Target, adenylate kinase isoenzyme 6 homolog from Dictyostelium discoideum: MNIKRNKPNILITGTPGTGKTSLAGVIASNNEMNHIDISSAVKEKELHDGWDSEFQCYILDEDKVCDEFEDVMVKGGNVVDHHGCEWFPERWFDLVIVLRTDIKILNDRLEKRNYNQHKITNNLDCEIMQVILDEARNSYKQEIVVELPSTTLEDNENNQNFISQWIQNWYEKNN

Starting nanobody, numbered sequentially along the chain: EVQLVESGGGVVQPGGSLRLSCAASGSTSDIGQAYWYRQAAGIERELIATIMSDGFTFYVDSVKGRFTISRDNSENTMYLQMNSLRAEDTGLYYCAANDGLSKPGRQYWGQGTLVTVSS

This is the structural model for those sequences.
Amino acid sequence: MNIKRNKPNILITGTPGTGKTSLAGVIASNNEMNHIDISSAVKEKELHDGWDSEFQCYILDEDKVCDEFEDVMVKGGNVVDHHGCEWFPERWFDLVIVLRTDIKILNDRLEKRNYNQHKITNNLDCEIMQVILDEARNSYKQEIVVELPSTTLEDNENNQNFISQWIQNWYEKNN
Amino acid sequence: EVQLVESGGGVVQPGGSLRLSCAASGSTSDIGQAYWYRQAAGIERELIATIMSDGFTFYVDSVKGRFTISRDNSENTMYLQMNSLRAEDTGLYYCAANDGLSKPGRQYWGQGTLVTVSS
Repeated sequence: MNIKRNKPNILITGTPGTGKTSLAGVIASNNEMNHIDISSAVKEKELHDGWDSEFQCYILDEDKVCDEFEDVMVKGGNVVDHHGCEWFPERWFDLVIVLRTDIKILNDRLEKRNYNQHKITNNLDCEIMQVILDEARNSYKQEIVVELPSTTLEDNENNQNFISQWIQNWYEKNN
Repeated sequence: EVQLVESGGGVVQPGGSLRLSCAASGSTSDIGQAYWYRQAAGIERELIATIMSDGFTFYVDSVKGRFTISRDNSENTMYLQMNSLRAEDTGLYYCAANDGLSKPGRQYWGQGTLVTVSS
């Protein structure tokens, strides 16, 4: 990184249904940061290689996503949410949050999304096997990776407080 | 490889205090961030306090103002000072620590130390 950014970049990741988008939106709004919802951007900006009818989702093109967001990420001040984390440039992020949700609660949330059973089962297996957490631990230095629970309303409030306090600490150390 | 050993647990009355210690040994790697978790009977292990490598600390609401996480890098030891203890603080307390500088990162866990708060 040749240019020091004056606002941090945060990744909020986790299995679909762990509350990434809601948390990212609240954090961005409360801290005057940009919320980047990768799934929405892939659809709206055609950053994909087509539609997967079995999983009912777009096939994400990682290179297109990286090209689209490089300038914004270099500038800083972003809260990115996505259900993966290994293919982002490591230099983009100052904090990586991995959300974890109790399997029973996650199942309930995924059923409310009207996912087909195949998609529900695949996402539950992903959370059981800790796929996203393992990706984060393999892709980023552990000093910036934090695993946070996201099962209850109290968890959500604690997570908002954690990240907001982390942001204030970051400003104190970098400005 | 890092080994973590907790100590300081015990039985205490409501309103009392305990200081938990977590001593790290065996590794030549720098210890990055460290954590305290607790597990009450029948409940999944919960994260209650974090200290990051730059000194940032965070506490969940249920312990904020009562518990203080700290570390002594010269002794490779992390602490949890627990004040104003309540019956609901009863549980098994685990420390965990990460190798903060390497990929893939490794998280290490202690065996746990029991805290019982009863009148």

All structures and outcomes described here come from computation, and none has been measured in the laboratory.

## Round 1: Q33N/S53R/F58N

In the binder, Gln33 hydrogen-bonds to the backbone of target Gln142 and Val145, Ser53 grazes target Glu143, and Phe58 lies against target Asn158, Asn161, Phe162 and Gln165. With all three replaced, computed binding goes down sharply, and the model finds no reliable placement for the nanobody. Losing the broad aromatic surface at 58 is a plausible cause, although the other substitutions may contribute.

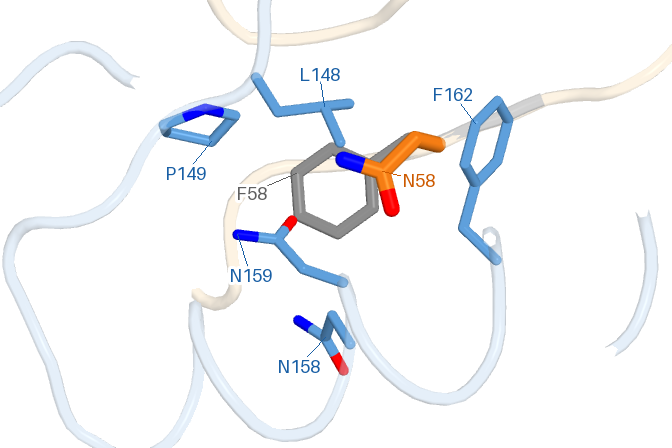
F58N near target Leu148, Asn158 and Phe162, with the old binder overlaid on the new pose, the old side chain gray, the new one orange and target residues blue. Here and below, any dashes link polar atoms that lie close in one sampled model; a bond that most other predictions lack is treated as absent in the text.

## Round 2: F56L/S102K

Binder Phe56 rests on the target's helical residues Phe162, Gln165, Trp166 and Asn169, while binder Ser102 only brushes target Gln142. Predicted affinity is about the same, and the starting design remains the running best. Leu56 keeps the ring's partners except Asn169, and Lys102 makes only glancing contacts. A smaller hydrophobic residue apparently covers enough of the helix in this setting.

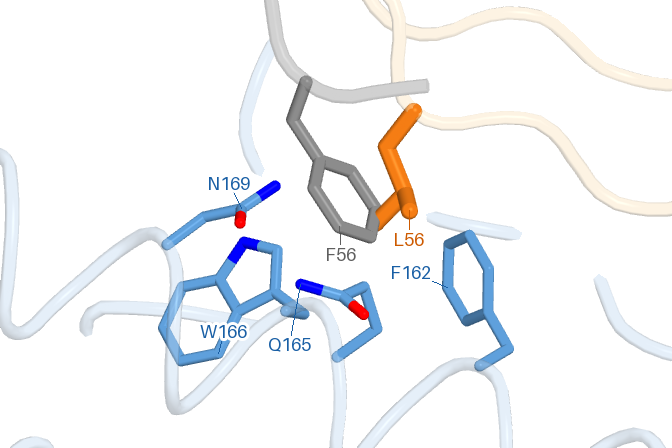
F56L beside target Phe162, Gln165, Trp166 and Asn169.

## Round 3: N98Y/G100E/G105S

In the binder's CDR3 loop, Asn98 hydrogen-bonds to target Gln142, Gly100 skims target Gln142 and Glu143, and Gly105 pairs backbone to backbone with target Arg137. The calculation shows no clear preference for the variant.

Tyr98 hydrogen-bonds to target Arg137 and Glu147, while Ser105 and the Glu100 backbone bond to target Gln142. These gains may be offset by the lost backbone pairing at 105 and by repulsion between Glu100 and target Glu143.

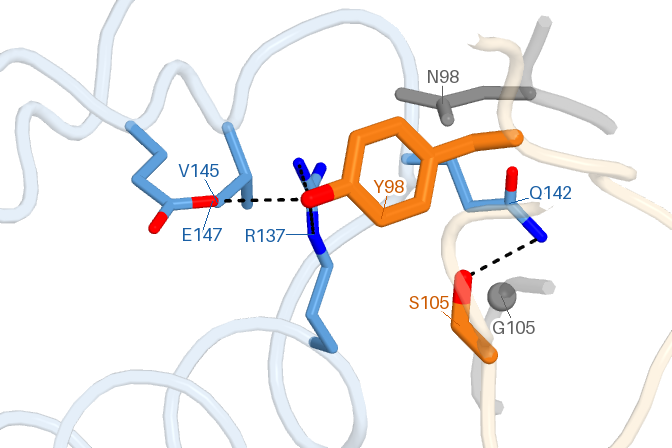
N98Y/G105S with target Arg137, Gln142, Val145 and Glu147.

## Round 4: M52Y/D54H

Binder Met52 leans on target Trp166, and binder Asp54 hydrogen-bonds to target Asn169 and touches Lys173. The variant underperforms badly in silico, with no dependable binding geometry. Tyrosine may be too bulky for the space a flexible methionine occupies, or histidine may be a poor substitute for an acid beside the target's lysine.

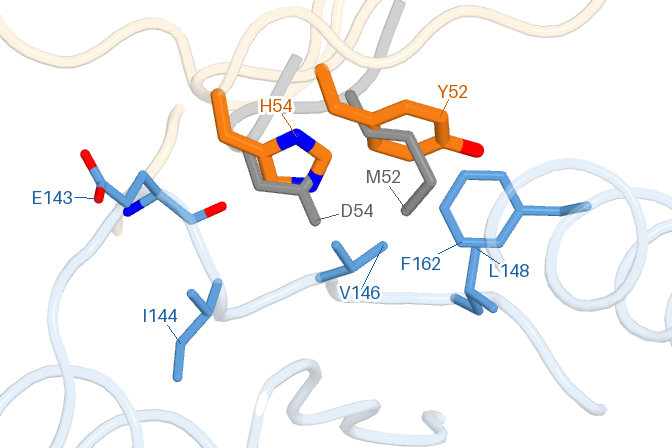
M52Y/D54H, with the old binder overlaid on the new pose, near target Glu143, Val146 and Phe162.

## Round 5: T50D/F56K

Binder Thr50 and Phe56 both contact target Phe162, and Phe56 also covers target Gln165, Trp166 and Asn169. By the model, the variant is far less likely to bind, and its position on the target is uncertain. Both substitutions bring charge to an aromatic patch, where shedding water from a charged group is probably too costly.

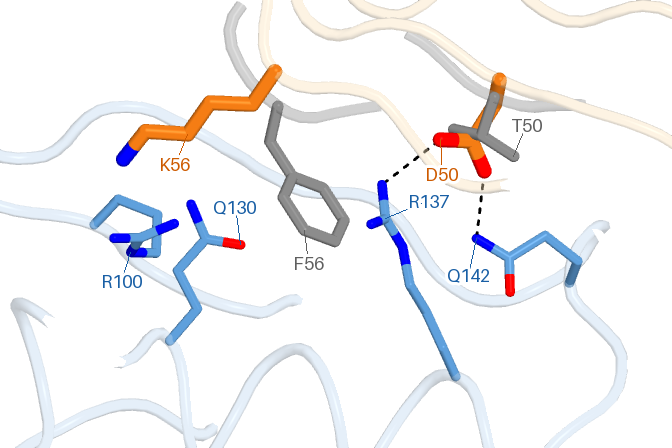
T50D/F56K, with the old binder overlaid on the new pose, near target Arg100, Gln130, Arg137 and Gln142.

## Round 6: M52L/F56M/G100R/K103Y

Binder Met52 and Phe56 meet at target Trp166, and binder Gly100 lies lightly against target Gln142 and Glu143. Binder Lys103 forms a salt bridge with target Glu90. Predicted affinity is much lower, and no trustworthy complex emerges. Removal of the salt bridge is a reasonable suspect, but its effect cannot be separated from the other changes.

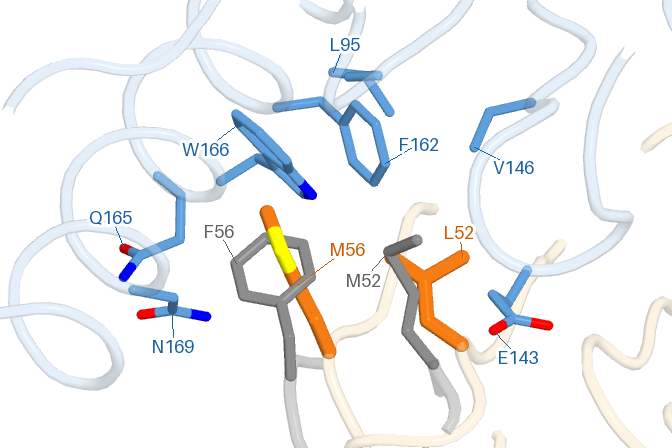
M52L/F56M with target Val146, Phe162, Gln165 and Trp166.

## Round 7: S29F/S53P/F56L

Binder Ser29 has no stable target contact, Ser53 grazes target Glu143, and Phe56 covers the target helix around Phe162 and Trp166. Computed binding goes up slightly, and this variant becomes the running best.

Neither Phe29 nor Pro53 steadily touches the target, and Leu56 again gives up target Asn169. Elsewhere, binder Tyr37 gains a hydrogen bond to target Glu147, and binder Met52 moves from target Trp166 to Phe162. Both shifts also occur in round 2, so they do not explain the gain. Proline may help by restraining the CDR2 loop.

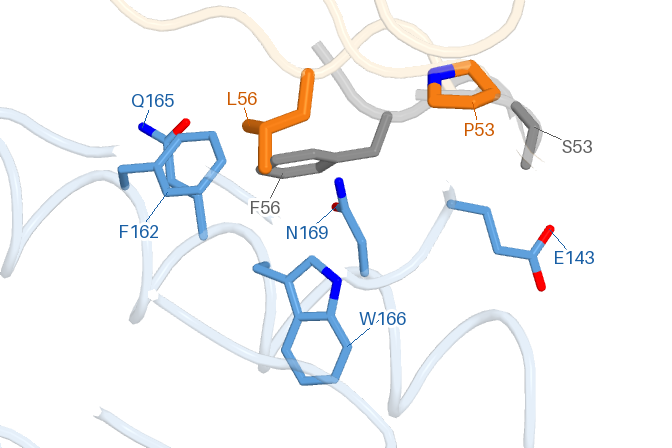
S53P/F56L with target Glu143, Phe162, Trp166 and Asn169.

## Round 8: Q33N/M52L/L56F/S102K

Binder Gln33 and Ser102 hydrogen-bond to the target backbone at Gln142, and Gln33 also at Val145. Binder Met52 contacts target Val146 and Phe162, while Leu56 sits on the target helix. Predicted affinity changes little, so the round 7 design is kept.

The nanobody shifts on the target. Asn33 preserves the backbone bonds, Phe56 regains target Asn169, and Lys102 bonds to the backbone of target Asn138 and Ser139. Leu52 scarcely reaches the target, which may cancel those gains.

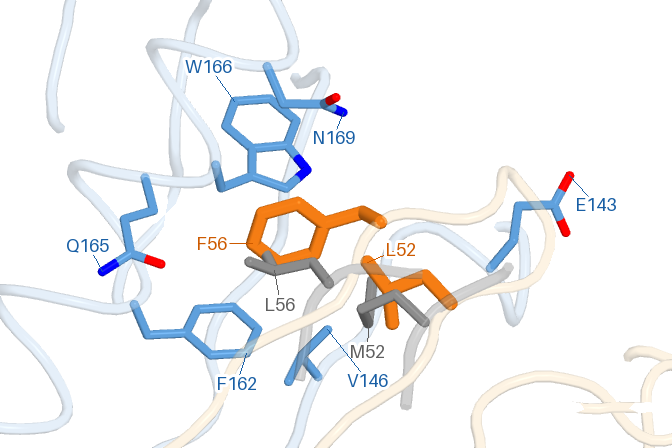
M52L/L56F with target Val146, Phe162, Trp166 and Asn169.

## Round 9: L101R/S102K

Binder Leu101 brushes target Lys141 and Glu143, and binder Ser102 pairs with the backbone of target Gln142. The variant is strongly disfavored by the calculation, which cannot place it with confidence. Since Lys102 is tolerated in rounds 2 and 8, suspicion falls on Arg101, or on adjacent positive charges near target Lys141.

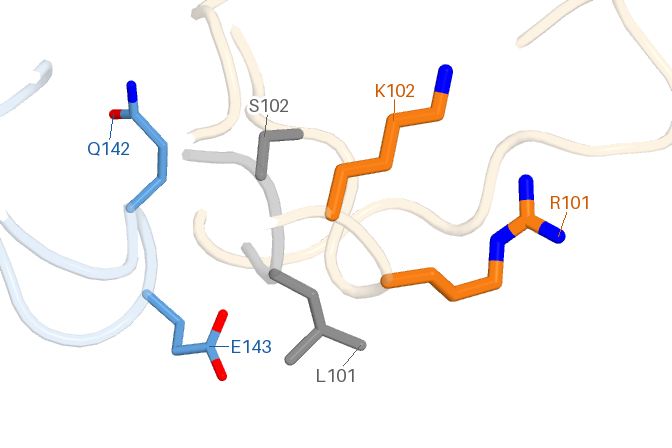
L101R/S102K beside target Gln142 and Glu143.

## Round 10: I31L/L101Q

Binder Ile31 makes no lasting target contact, and Leu101 only skims target Lys141 and Glu143. Computed binding is essentially unchanged, and neither substitution is carried forward. Leu31 stays out of the interface and Gln101 just reaches target Glu143, suggesting that position 101 does not need a hydrophobic side chain.

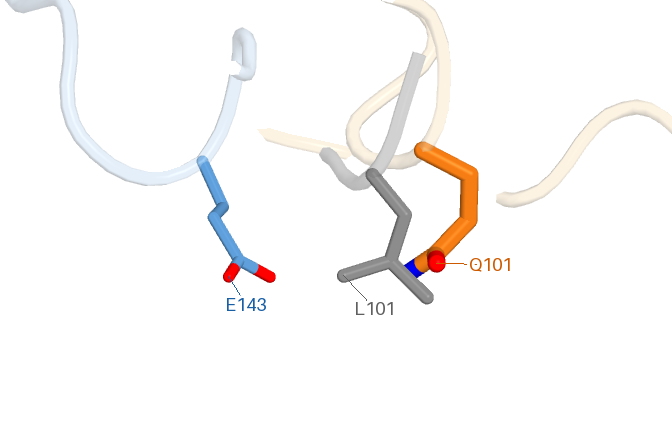
L101Q beside target Glu143.

## Round 11: Q33N/P104G

Binder Gln33 bonds to the backbone of target Gln142 and Val145, and binder Pro104 rests against target Asn138. The variant outperforms the running best in silico and replaces it.

The shorter Asn33 keeps those bonds and adds one to the backbone of target Glu143. Gly104 takes over the pairing with target Arg137 from binder Gly105, which now bonds to target Gln142. Unlike proline, glycine is flexible and has a backbone NH, which may let the loop settle better. Neither substitution is tried alone, so the credit cannot be assigned.

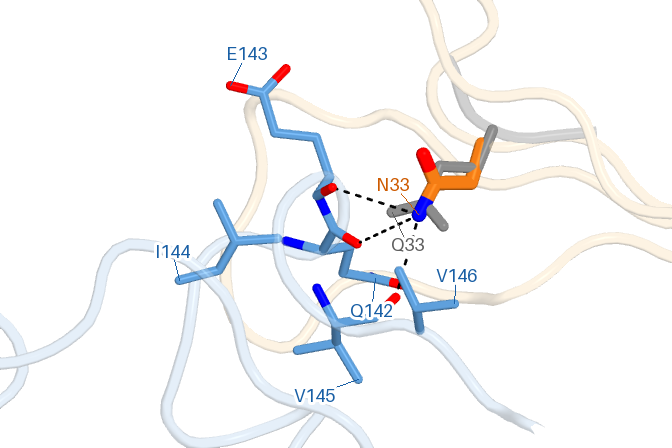
Q33N alongside target Gln142 through Val146.

## Round 12: L56F/D99T/L101Q/S102K

Binder Leu56 contacts target Phe162, Gln165 and Trp166. Binder Asp99 and Leu101 lightly touch the target stretch from Lys141 to Glu143, where binder Ser102 makes its backbone bond. Predicted affinity is higher, and all four substitutions enter the running best.

Phe56 extends to target Asn169, binder Asp54 gains a hydrogen bond to the same residue, and binder Thr50 meets target Phe162. Contacts at 99, 101 and 102 hardly change. A closer fit of CDR2 to the helix is a likely explanation, though the more positive charge of CDR3 may also matter.

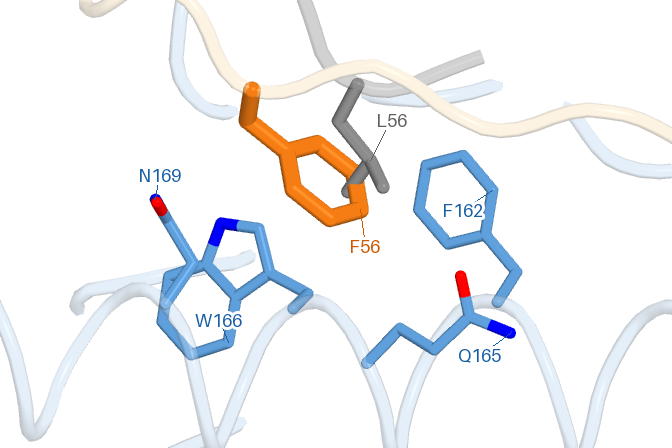
L56F beside target Phe162, Gln165, Trp166 and Asn169.

## Round 13: F56L/T99G/K102R

Binder Phe56 spans the target helix from Phe162 to Asn169. Binder Thr99 grazes target Gln142, whose backbone pairs with binder Lys102. Computed binding goes down steeply.

Leu56 falls short of target Asn169, and the contacts just gained by binder Thr50 and Asp54 disappear. Gly99 and Arg102 touch the target as their predecessors do. Because leucine is tolerated in rounds 2 and 7, the contacts do not explain so large a drop; added loop flexibility from Gly99 may contribute.

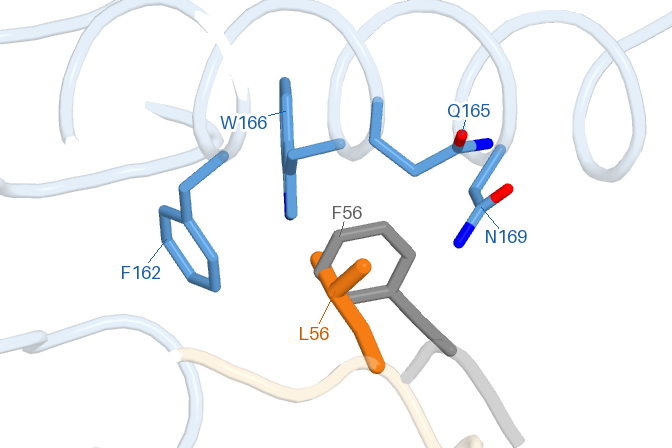
F56L with target Phe162, Gln165, Trp166 and Asn169.

## Round 14: N98H/T99Q/G105S

Binder Asn98 lies against target Gln142, which binder Thr99 and Gly105 touch only faintly. The variant is less likely to bind, by the model. His98 adds a hydrogen bond to target Gln142 and contact with Arg137, Gln99 has no steady partner, and Ser105 remains marginal. The added contacts leave the decline unexplained, though the larger side chains might strain the loop.

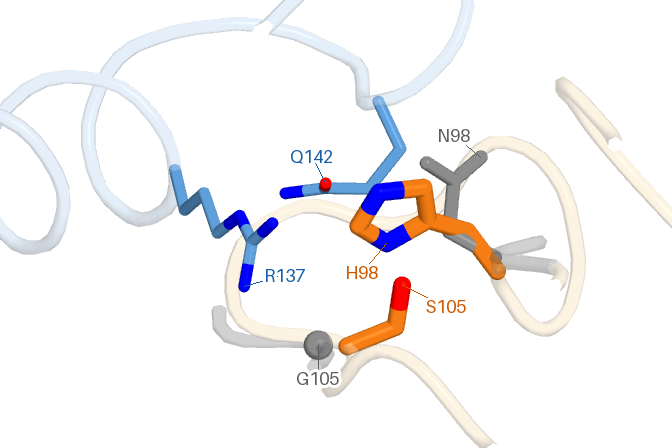
N98H/G105S beside target Arg137 and Gln142.

## Round 15: M52L/F56L/N98D/Q101E

Binder Met52 and Phe56 share target Phe162 and Trp166, Asn98 contacts target Gln142, and Gln101 brushes target Lys141. The combination is disfavored by the calculation.

Leu52 loses target Trp166, Leu56 loses target Asn169, and binder Thr50 and Asp54 give up the same contacts as in round 13. Asp98 keeps its partner, while Glu101 sits near the like-charged target Glu143. Thinner packing and repulsion could both contribute.

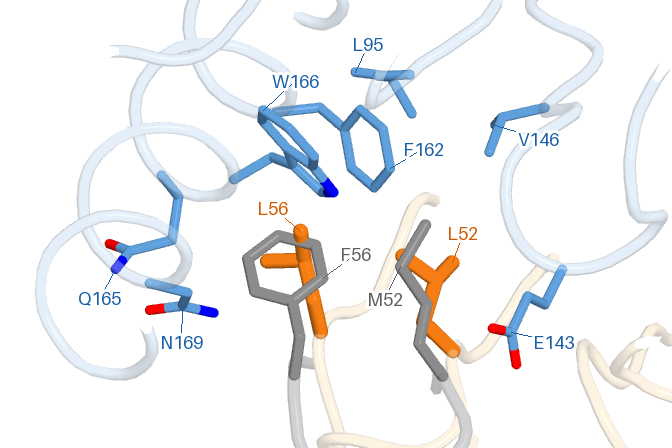
M52L/F56L with target Glu143, Phe162, Trp166 and Asn169.

## Round 16: M52L/G100E

Binder Met52 lies against target Phe162 and Trp166, and binder Gly100 pairs with the backbone of target Glu143. Predicted affinity stays about level, and the running best is retained. Leu52 only grazes target Val146 and Trp166, and Glu100 loses the backbone pairing. The original contacts therefore seem dispensable while the rest of the interface holds.

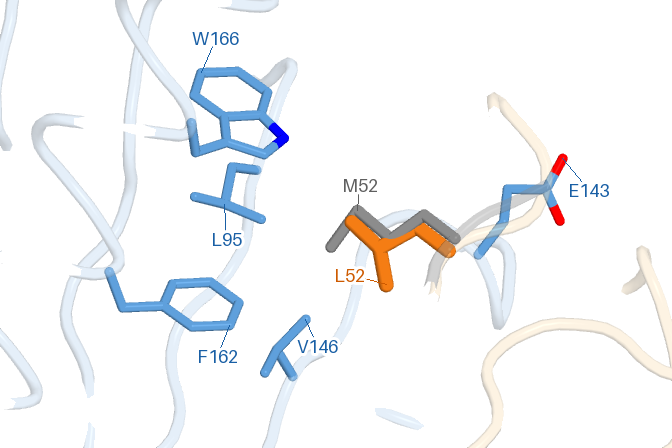
M52L with target Leu95, Val146, Phe162 and Trp166.

## The resulting design

The best design overall comes from round 12. It carries S29F/Q33N/S53P/D99T/L101Q/S102K/P104G, with Phe56 restored. Its predicted affinity is far higher than that of the starting nanobody, and its interface is modelled with confidence.

Final sequence: EVQLVESGGGVVQPGGSLRLSCAASGSTFDIGNAYWYRQAAGIERELIATIMPDGFTFYVDSVKGRFTISRDNSENTMYLQMNSLRAEDTGLYYCAANTGQKKGGRQYWGQGTLVTVSS

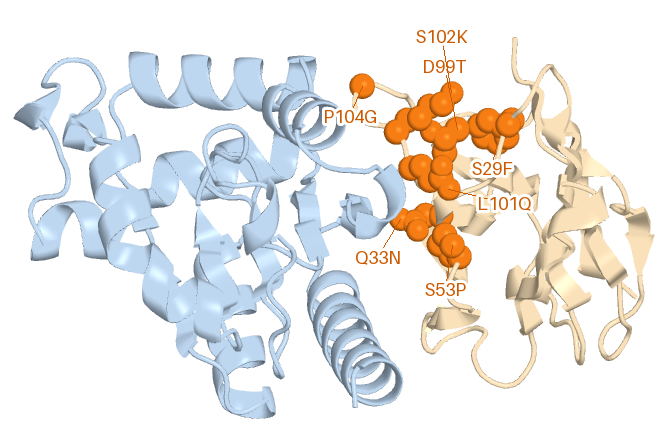
The whole final complex, with the target pale blue, the binder pale orange and side chains that differ from the start as orange spheres.

## What this target wants

The predictions favor hydrophobic cover for the target helix around Phe162 and Trp166. Aromatic rings at binder positions 56 and 58 supply it, supported by Thr50 and Met52, with Asp54 hydrogen-bonding to target Asn169 at the edge. Leucine is sometimes tolerated at 52 or 56, but covers less.

Along target Arg137 to Val145, the predictions favor hydrogen bonds to the backbone. The best design makes them with a short amide at binder position 33 and the main chain of Gly100, Lys102 and Gly104, while its Lys103 forms a salt bridge with target Glu90.

The calculation disfavors designs that put charge at binder positions 50 and 56 or at 101, swap Phe58 for a small polar residue, place rings at 52 and 54, or remove Lys103. Extra side-chain hydrogen bonds from position 98 come with no predicted gain. Since every round changes several residues, these preferences apply more firmly to the combinations than to any single substitution.